Fitting a nanobody to the mitomycin resistance protein

This site on the mitomycin resistance protein poses a mixed chemical problem. An exposed loop offers mostly backbone, while around it nonpolar side chains lie among acidic and basic ones. A binder must cover this surface while compensating for the water it strips from polar groups. All structures and binding outcomes here are computed predictions, not measurements.

Target sequence: MSSPDRRDDTTGQTDLLELANVGPAVARHLARVGITRTGQLAGLDPVELYDRLCALDGRRYDPCLLDTFMSAVEQADGGPARPWWDYTAGRKRLLSERVR

Starting nanobody: QVQLVESGGGLVQAGGSLRLSCAASGFTVSTTNAHWYRQAPGKEREWVAAITAKGGKIHYADSVKGRFTISRDNAKNTVYLQMNSLKPEDTAVYYCNVRIRRGKFYATDYWGQGTQVTVSA

Modelled complex:
């Protein structure tokens, strides 16, 4: 039986799990919008990622999820690890500047 | 104005090598996050590799790790993809993608025209 040896899939998910503020639930959200490796996040617009997830599920997620996406992108860009709540003010400004 | 021009594609036998180049103008490539993507006929565009601006951190898709090497020559303002041990499943149009941060979290994507890589069995 070959399926028990698929640790590579877990290791791929583990790449995202090495990011601060990214636990299994956040990693699953990212996977649903096509992000399975940290490198894919480099330079992305985290609001576009959040909007993509919300559109996929037909609902709006807790805005703190966007804070975690902002953190993940900054880390993928090579920036520092910060608590997700450091992004709240910036997220609110970004959302208020978007009229869509 | 931002321009990205890919080159180096072609036809190669399985097991062979190619080096793709993405020559950039209108910005300094070292200050951006550069990516390679590929798209085979009838399939979604697939992420291949990234090199970040800060620290030059490098990332690869699992399917190419150990075979492909992304690099950057800042003096030539060019990003490279060295592709070794090529397989028929690597056949695709390869695209250079640059993401330029416009605000704290806003980014604009720029894409090259693509270069065809064909790997024969």
């Amino acid at each position: 039986m070959s399926s028990p040896d698929r640790r590579d899939d877990t290791t791929g998910q583990t790449d995202l799990l090495e990011l601060a503020n990214v636990g299994p639930a956040v990693a699953r959200h990212l996977a649903r919008v096509g992000i399975t490796r940290t490198g894919q996040l480099a330079g992305l617009d985290p609001v576009e990622l959040y909007d993509r997830l919300c559109a996929l599920d037909g609902r709006r997620y807790d805005p703190c999820l966007l804070d975690t996406f902002m953190s993940a992108v900054e880390q993928a860009d090579g920036g520092p690890a910060r608590p997700w709540w450091d992004y709240t003010a910036g997220r609110k400004r970004l959302l208020s500047e978007r009229v869509r | 104005q931002v321009q990205l021009v890919e080159s180096g594609g072609g036809l190669v036998q399985a097991g062979g090598s190619l080096r793709l180049s993405c020559a950039a103008s209108g910005f300094t490539v070292s200050t951006t996050n550069a990516h390679w993507y590929r798209q085979a006929p009838g399939k979604e565009r697939e992420w291949v590799a990234a090199i970040t601006a800060k620290g030059g951190k490098i990332h690869y898709a699992d399917s190419v790790k150990g075979r492909f090497t992304i690099s950057r020559d800042n003096a030539k303002n060019t990003v490279y993809l060295q592709m070794n041990s090529l397989k028929p499943e690597d056949t695709a149009v390869y695209y250079c993608n640059v993401r330029i941060r416009r605000g704290k979290f806003y980014a604009t994507d720029y894409w090259g025209q693509g270069t065809q890589v064909t790997v024969s069995a």

Numbering runs sequentially along each chain and follows no antibody scheme. Replacements are always in the binder, in or beside its binding loops, CDR1 to CDR3. Each variant is made from and compared with the incumbent, the best design so far, and is carried forward only if it improves on it.

Problem 1. Lys54 in CDR2 grazes target Asp77, Gly78 and Gly79. In CDR3, Arg99 hydrogen-bonds to the backbone of target Gln40 and Ala42, and Phe105 rests on target Pro46, Met70 and Leu94. After Lys54→Ile/Arg99→Thr/Phe105→Trp, does predicted binding go down?

Solution. Yes, sharply, and no reliable complex emerges. Threonine may be too short to replace arginine, though any of the replacements could be responsible.

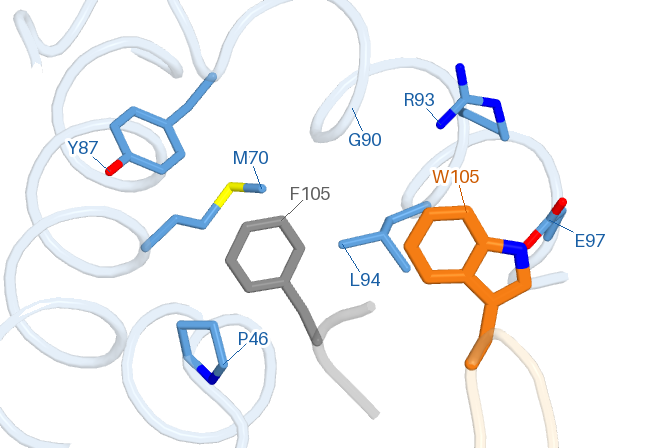
Phe105→Trp is overlaid on the earlier pose, with the old side chain gray, the new one orange, and target residues including Pro46, Met70 and Leu94 blue. In every panel, a dashed line is a polar contact in that particular model; the text counts only contacts that most of the models share.

Problem 2. Asn33 in CDR1 lies against target Ala42 and Gly43, and Phe105 against target Pro46, Met70 and Leu94. Would Asn33→Phe/Phe105→Tyr outcompete the incumbent?

Solution. Yes, it is predicted to, and it becomes the incumbent. Both positions keep their partners, Phe33 adds target Asp77, and binder Tyr106 gains target Arg98. The ring at 33 may cover the loop more fully, but the replacements cannot be credited separately.

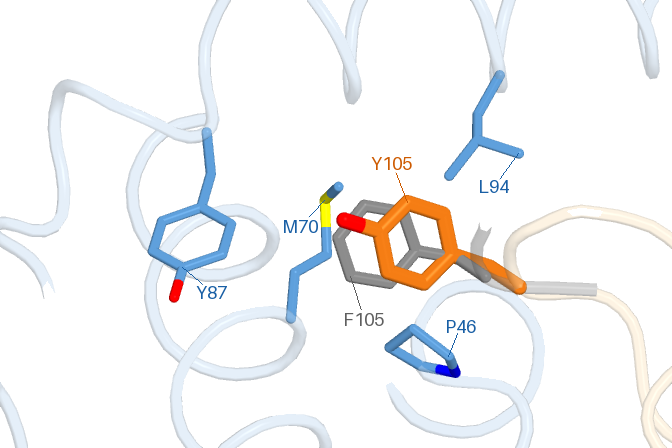
Phe105→Tyr is shown with target Pro46, Met70, Tyr87 and Leu94.

Problem 3. Besides its backbone hydrogen bonds, Arg99 lies along target Gly43 and Leu44. Is a colleague right that Arg99→Lys should bind more poorly?

Solution. No, predicted binding is comparable, and Arg99 stays. Lysine keeps the packing but loses the hydrogen bonds, and binder Tyr106 leaves target Arg98. A long, positive side chain may matter more than those particular bonds.

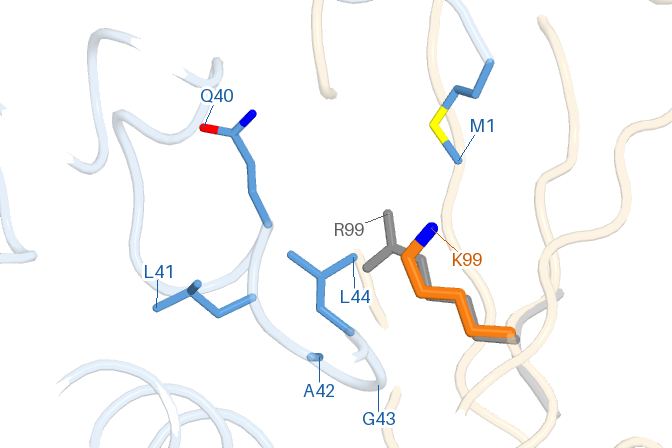
Arg99→Lys is shown beside target Gln40 through Leu44.

Problem 4. His35 in CDR1 touches target Gln40 and Ala42 and hydrogen-bonds to the latter's backbone. What does His35→Ser do to target engagement?

Solution. Predicted engagement is far weaker, with no dependable binding orientation. Serine probably cannot reach the backbone or fill the space that the ring leaves.

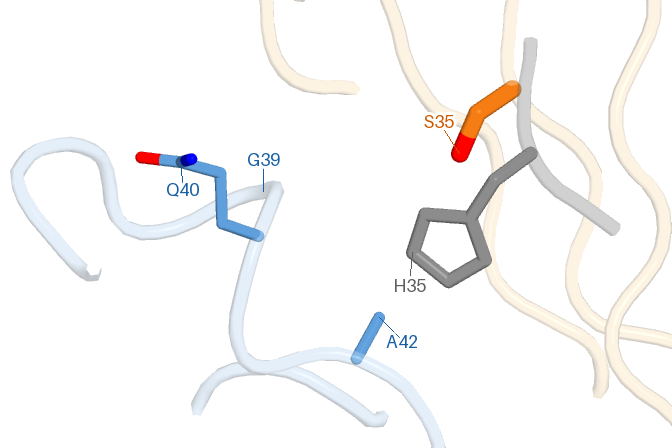
His35→Ser is shown with target Gly39, Gln40 and Ala42.

Problem 5. Phe33 covers target Ala42, Gly43 and Asp77, while Arg99 bonds to the adjoining target backbone. Does Phe33→Leu/Arg99→His bind more tightly than the incumbent?

Solution. No, much less tightly in the prediction, which finds no convincing placement. Histidine lacks the reach and steady charge shared by arginine and lysine, although leucine may also contribute.

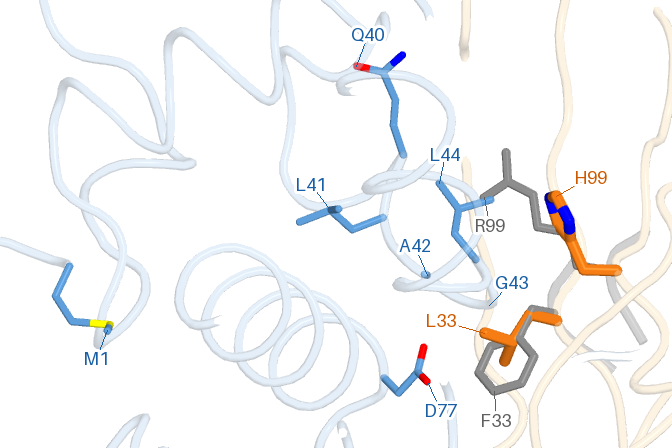
Arg99→His/Phe33→Leu is shown with target Gln40 through Leu44 and Asp77.

Problem 6. Phe33 meets target Ala42, Gly43 and Asp77, and Tyr106 in CDR3 meets target Leu94 and Arg98. Does binding fall after Phe33→Tyr/Tyr106→Asn?

Solution. Yes, modelled binding falls. Tyr33 keeps the same partners, whereas Asn106 only brushes target Asp45. Lost packing at 106 is a likely cause, but the added hydroxyl at 33 may carry its own cost.

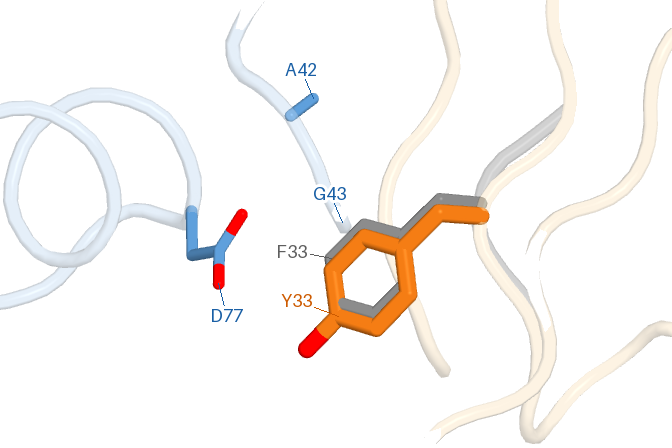
Phe33→Tyr is shown with target Ala42, Gly43 and Asp77.

Problem 7. Thr52 in CDR2 touches target Asp77, while Tyr105 and Tyr106 both lean on target Leu94. Would Thr52→Asn/Tyr105→Leu/Tyr106→Asn outcompete the incumbent?

Solution. No, it is expected to lose heavily, and its placement is uncertain. Removing neighbouring rings plausibly leaves the target's nonpolar patch poorly covered.

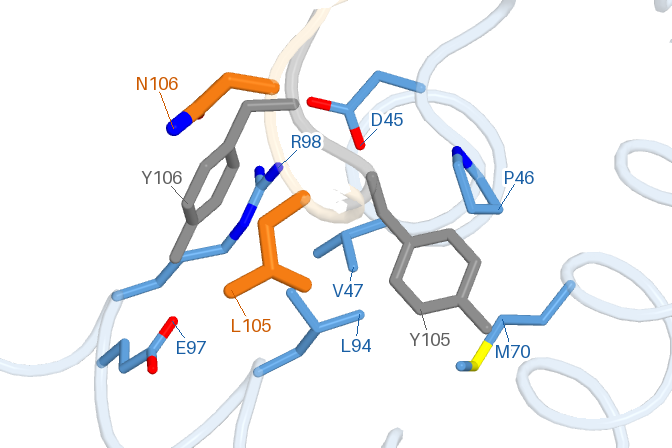
Tyr105→Leu/Tyr106→Asn is overlaid on the earlier pose near target Pro46, Met70, Leu94 and Arg98.

Problem 8. Phe33 sits against target Asp77 and the loop, and Tyr105 against target Pro46, Met70 and Leu94. Is it true, as a colleague thinks, that Phe33→Glu/Tyr105→Asp binds more poorly?

Solution. Yes, predicted binding is far poorer, without a trustworthy complex. Glu33 could repel target Asp77, and burying Asp105 against nonpolar side chains should be costly.

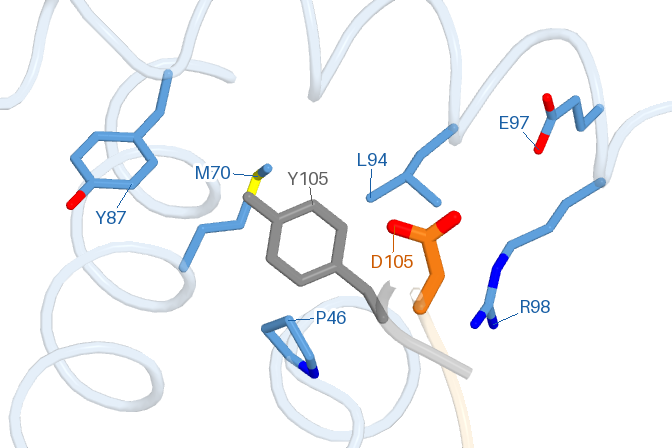
Tyr105→Asp is overlaid on the earlier pose near target Pro46, Met70 and Leu94.

Problem 9. Thr52 touches target Asp77, and Tyr105 covers the nonpolar patch. Arg101 in CDR3 forms a salt bridge with target Asp77 and hydrogen-bonds to the backbone of target Leu44. How does Thr52→Leu/Arg101→Thr/Tyr105→Arg affect engagement?

Solution. Computed engagement is much weaker, and no clear arrangement is found. Losing the salt bridge while placing leucine beside the acid may hurt, as may the charge at 105.

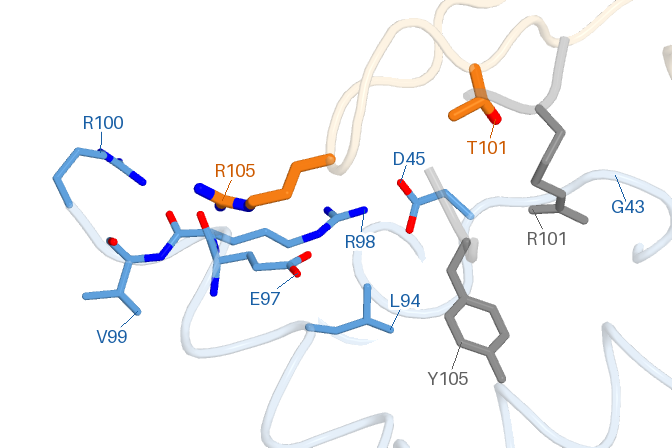
Arg101→Thr/Tyr105→Arg is overlaid on the earlier pose near target Gly43, Asp45 and Leu94.

Problem 10. Ile100 in CDR3 has no lasting contact with the target. Does Ile100→Arg bind more tightly than the incumbent?

Solution. Yes, it is predicted to bind more tightly, and it becomes the incumbent. Arg100 makes no consistent contact either, so the contacts do not explain the gain.

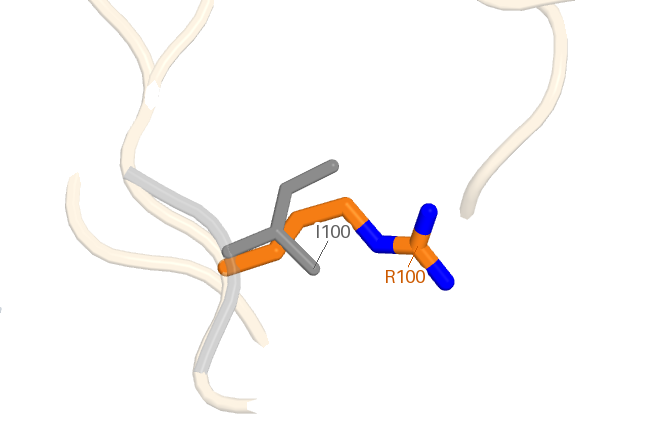
Ile100→Arg is shown with no target residue near enough to draw.

Problem 11. Phe33 covers the target loop, and Tyr106 touches target Leu94. His59 in CDR2 meets target Gly39 and Ala76, bonding to the latter's backbone. After Phe33→Met/His59→Asn/Tyr106→Arg, does binding go down?

Solution. Yes, predicted binding drops steeply, leaving no credible complex. Each replacement trades a rigid ring for an open chain, which may loosen the fit, but their effects cannot be separated.

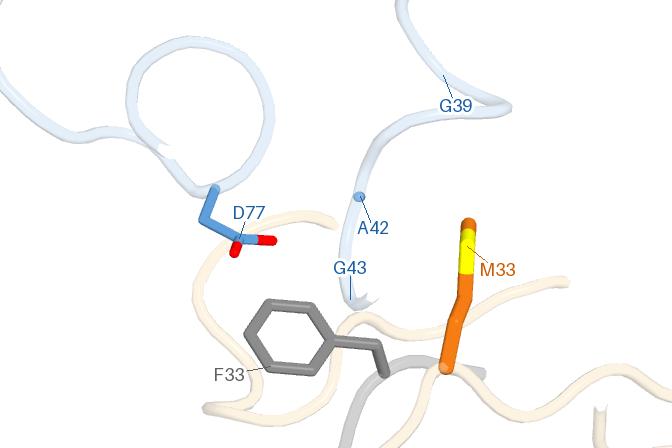
Phe33→Met is shown with target Gly39, Ala42, Gly43 and Asp77.

Problem 12. Phe33 contacts target Ala42, Gly43 and Asp77, and Tyr105 contacts target Pro46, Met70 and Leu94. Would Phe33→Leu/Tyr105→Arg outcompete the incumbent?

Solution. No, it is predicted to lose by a wide margin. Leu33 keeps the same partners. Arg105 retains target Leu94 but trades Pro46 and Met70 for Val47 and a salt bridge with Asp45. Binder His35 and Arg99 lose their hold on target Gln40, and Arg99 also leaves target Leu44. The new bridge apparently cannot repay these losses.

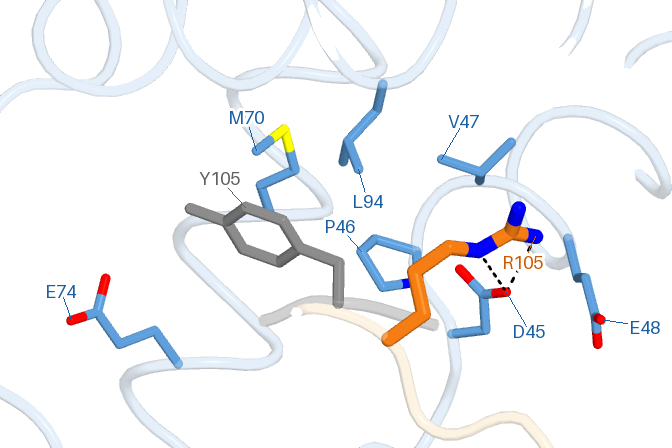
Tyr105→Arg is shown with target Asp45, Pro46, Val47, Met70 and Leu94.

Problem 13. Arg101 touches target Gly43, bonds to the backbone of target Leu44 and pairs with target Asp77. Is a colleague right to expect poorer binding from Arg101→Tyr?

Solution. Yes, modelled binding is far poorer. Tyrosine still touches target Gly43 and hydrogen-bonds to Asp77, but the salt bridge and backbone bond vanish, and binder Ala107 leaves target Asp45. A neutral hydroxyl seems a poor substitute for a charged group that engages acid and backbone together.

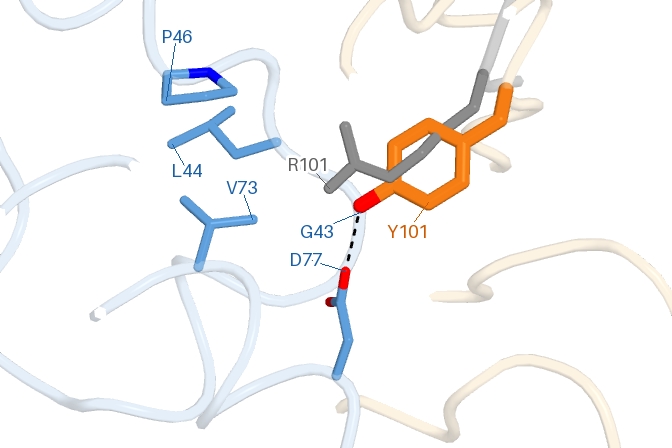
Arg101→Tyr is shown with target Gly43, Leu44 and Asp77.

Problem 14. Phe33 lies over target Ala42, Gly43 and Asp77. What is the consequence of Phe33→His for engagement?

Solution. Engagement is predicted to weaken. Histidine keeps those partners, though binder Ala107 loses target Asp45. The larger, less polar phenyl ring probably fits this surface better.

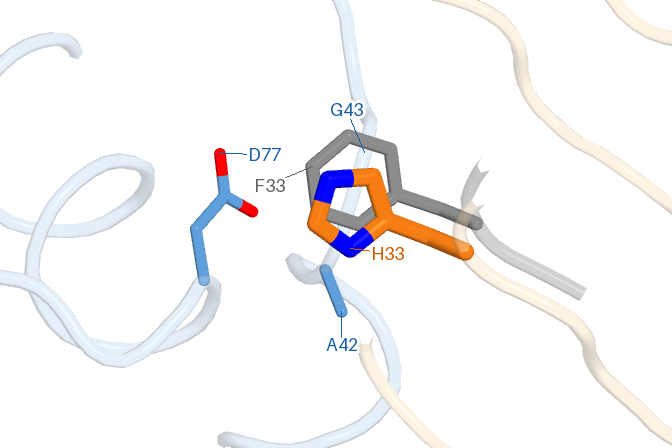
Phe33→His is shown with target Ala42, Gly43 and Asp77.

Problem 15. Arg99 bonds to the backbone of target Gln40 and Ala42, and Tyr106 rests on target Leu94. Does Arg99→Tyr/Tyr106→Asp bind more tightly?

Solution. No, it is computed to bind far less tightly, with no settled orientation. A neutral ring may fit badly at 99, and Asp106 could repel target Asp45.

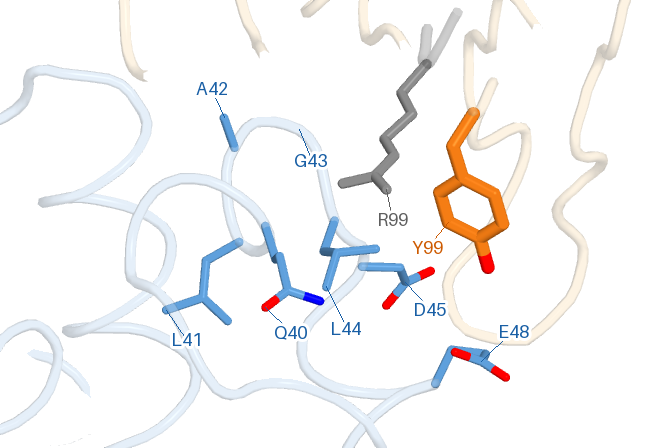
Arg99→Tyr is overlaid on the earlier pose near target Gln40 through Asp45.

Problem 16. Val29 in CDR1 makes no regular target contact, Phe33 covers the target loop and Asp77, and Tyr105 occupies the nonpolar patch. Does binding decline after Val29→Ile/Phe33→Asn/Tyr105→Phe?

Solution. Yes, predicted binding declines. Ile29 gains no stable contact, Asn33 loses target Asp77, and Phe105 keeps the patch while adding target Tyr87. Restoring the starting residues at 33 and 105 probably undoes their joint gain, though an effect of Ile29 remains possible.

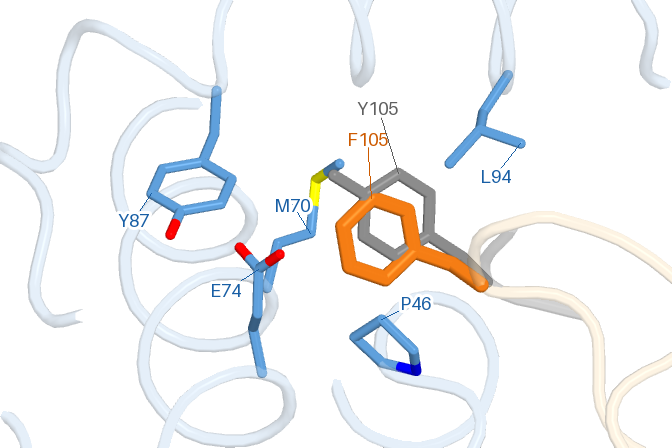
Tyr105→Phe is shown with target Pro46, Met70, Tyr87 and Leu94.

Problem 17. Arg99 and Arg101 bond to the target backbone, Arg101 pairs with target Asp77, and Tyr106 touches target Leu94. Would Arg99→Gly/Arg101→Asp/Tyr106→Phe outcompete the incumbent?

Solution. No, it is expected to fall far behind, and cannot be placed reliably. Removing the side chain at 99 and reversing the charge at 101 probably outweigh the modest change at 106.

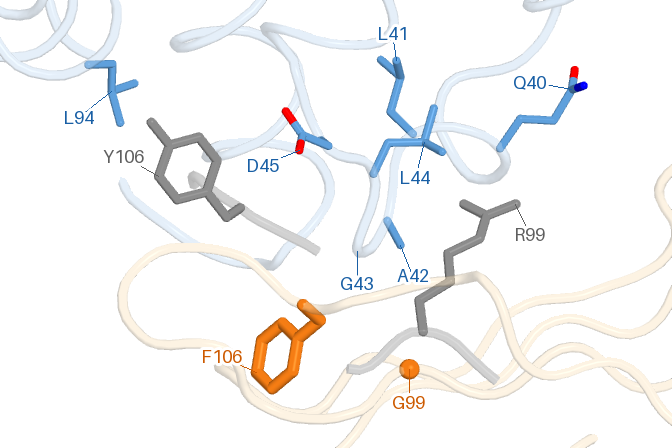
Tyr106→Phe/Arg99→Gly is overlaid on the earlier pose near target Gln40 through Asp45 and Leu94.

Problem 18. Phe33 and His35 both meet target Ala42, His35 bonding to its backbone, while Tyr105 covers the nonpolar patch. Does Phe33→Pro/His35→Leu/Tyr105→Asn bind more poorly, as a colleague suspects?

Solution. Yes, far more poorly in the model. Pro33 loses target Asp77, Leu35 only skims target Gly39 and Ala42, and Asn105 has no lasting partner. Binder Arg101 also releases target Gly43 and Leu44, and binder Tyr106 leaves target Leu94, suggesting that the disruption spreads across the interface.

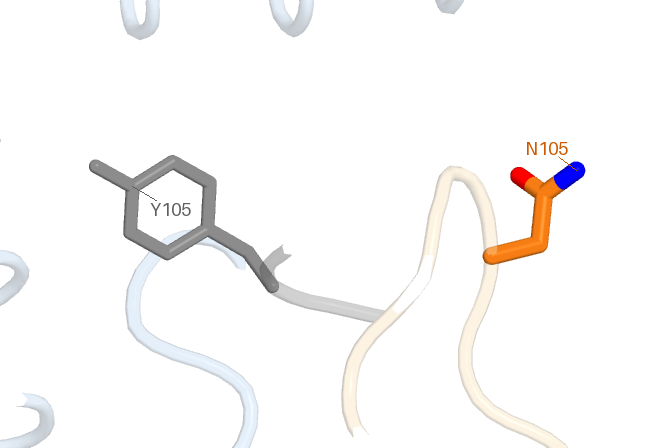
Tyr105→Asn is shown with the old binder laid onto the new pose and no target residue near enough to draw.

Problem 19. Gly55 in CDR2 has no consistent target contact, Lys104 in CDR3 sits near the similarly charged target Arg82, and Tyr106 touches target Leu94. What does Gly55→Lys/Lys104→Arg/Tyr106→Arg do to engagement?

Solution. Predicted engagement strengthens, and this variant becomes the incumbent. Arg104 forms a salt bridge with target Glu74, though it remains near Arg82. Arg106 keeps target Leu94, adds Val47 and pairs with Asp45. Lys55 finds no regular partner, and binder Tyr105 trades target Pro46 for Tyr87. The new salt bridges are a plausible cause, although no replacement is isolated. Arg106 also appears in Problem 11, so that loss may stem from its companions.

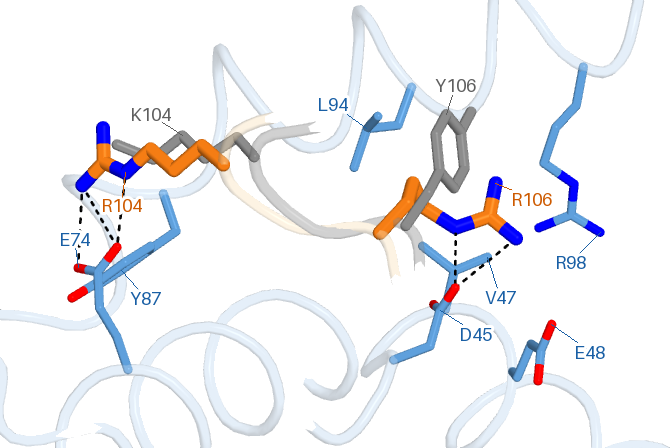
Tyr106→Arg/Lys104→Arg is shown with target Asp45, Val47, Glu74 and Leu94.

The best design overall carries Asn33→Phe/Gly55→Lys/Ile100→Arg/Lys104→Arg/Phe105→Tyr/Tyr106→Arg. It is predicted to bind far better than the start, and its interface is modelled with confidence.

Final sequence: QVQLVESGGGLVQAGGSLRLSCAASGFTVSTTFAHWYRQAPGKEREWVAAITAKKGKIHYADSVKGRFTISRDNAKNTVYLQMNSLKPEDTAVYYCNVRRRRGRYRATDYWGQGTQVTVSA

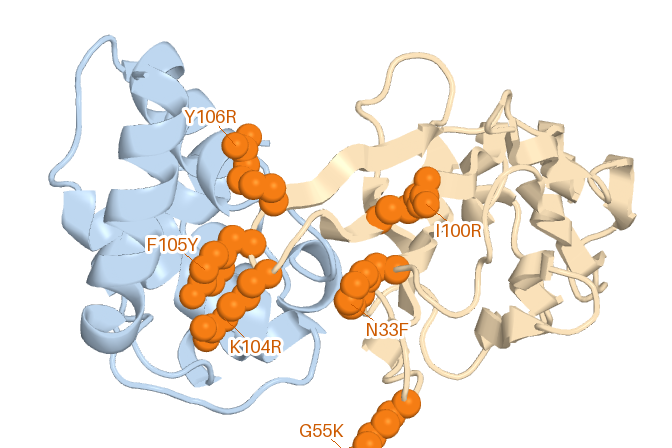
The whole final complex is shown with the target pale blue, the binder pale orange, and side chains that differ from the start as orange spheres.

The predictions favor a binder that holds the target from Gln40 to Leu44 with a nonpolar ring at 33, histidine at 35, a long positive side chain at 99, and arginine at 101, which also pairs with target Asp77. They favor tyrosine or a similar ring at 105, against target Met70 and Leu94, and probably arginines at 104 and 106, facing target Glu74 and Asp45. Binder Arg100 helps for reasons the contacts do not reveal. In the binder's framework, Trp47 rests on target Arg37, Gly39 and Gln40, and Asp62 pairs with target Arg37, though neither position is tested.

Single replacements argue against serine at 35, tyrosine at 101 and histidine at 33. Combined replacements argue, less directly, against acidic residues on this binding face, neutral residues at 99, and removing the ring at 33 or 105. Added positive charge fares best in the predictions when those rings stay in place.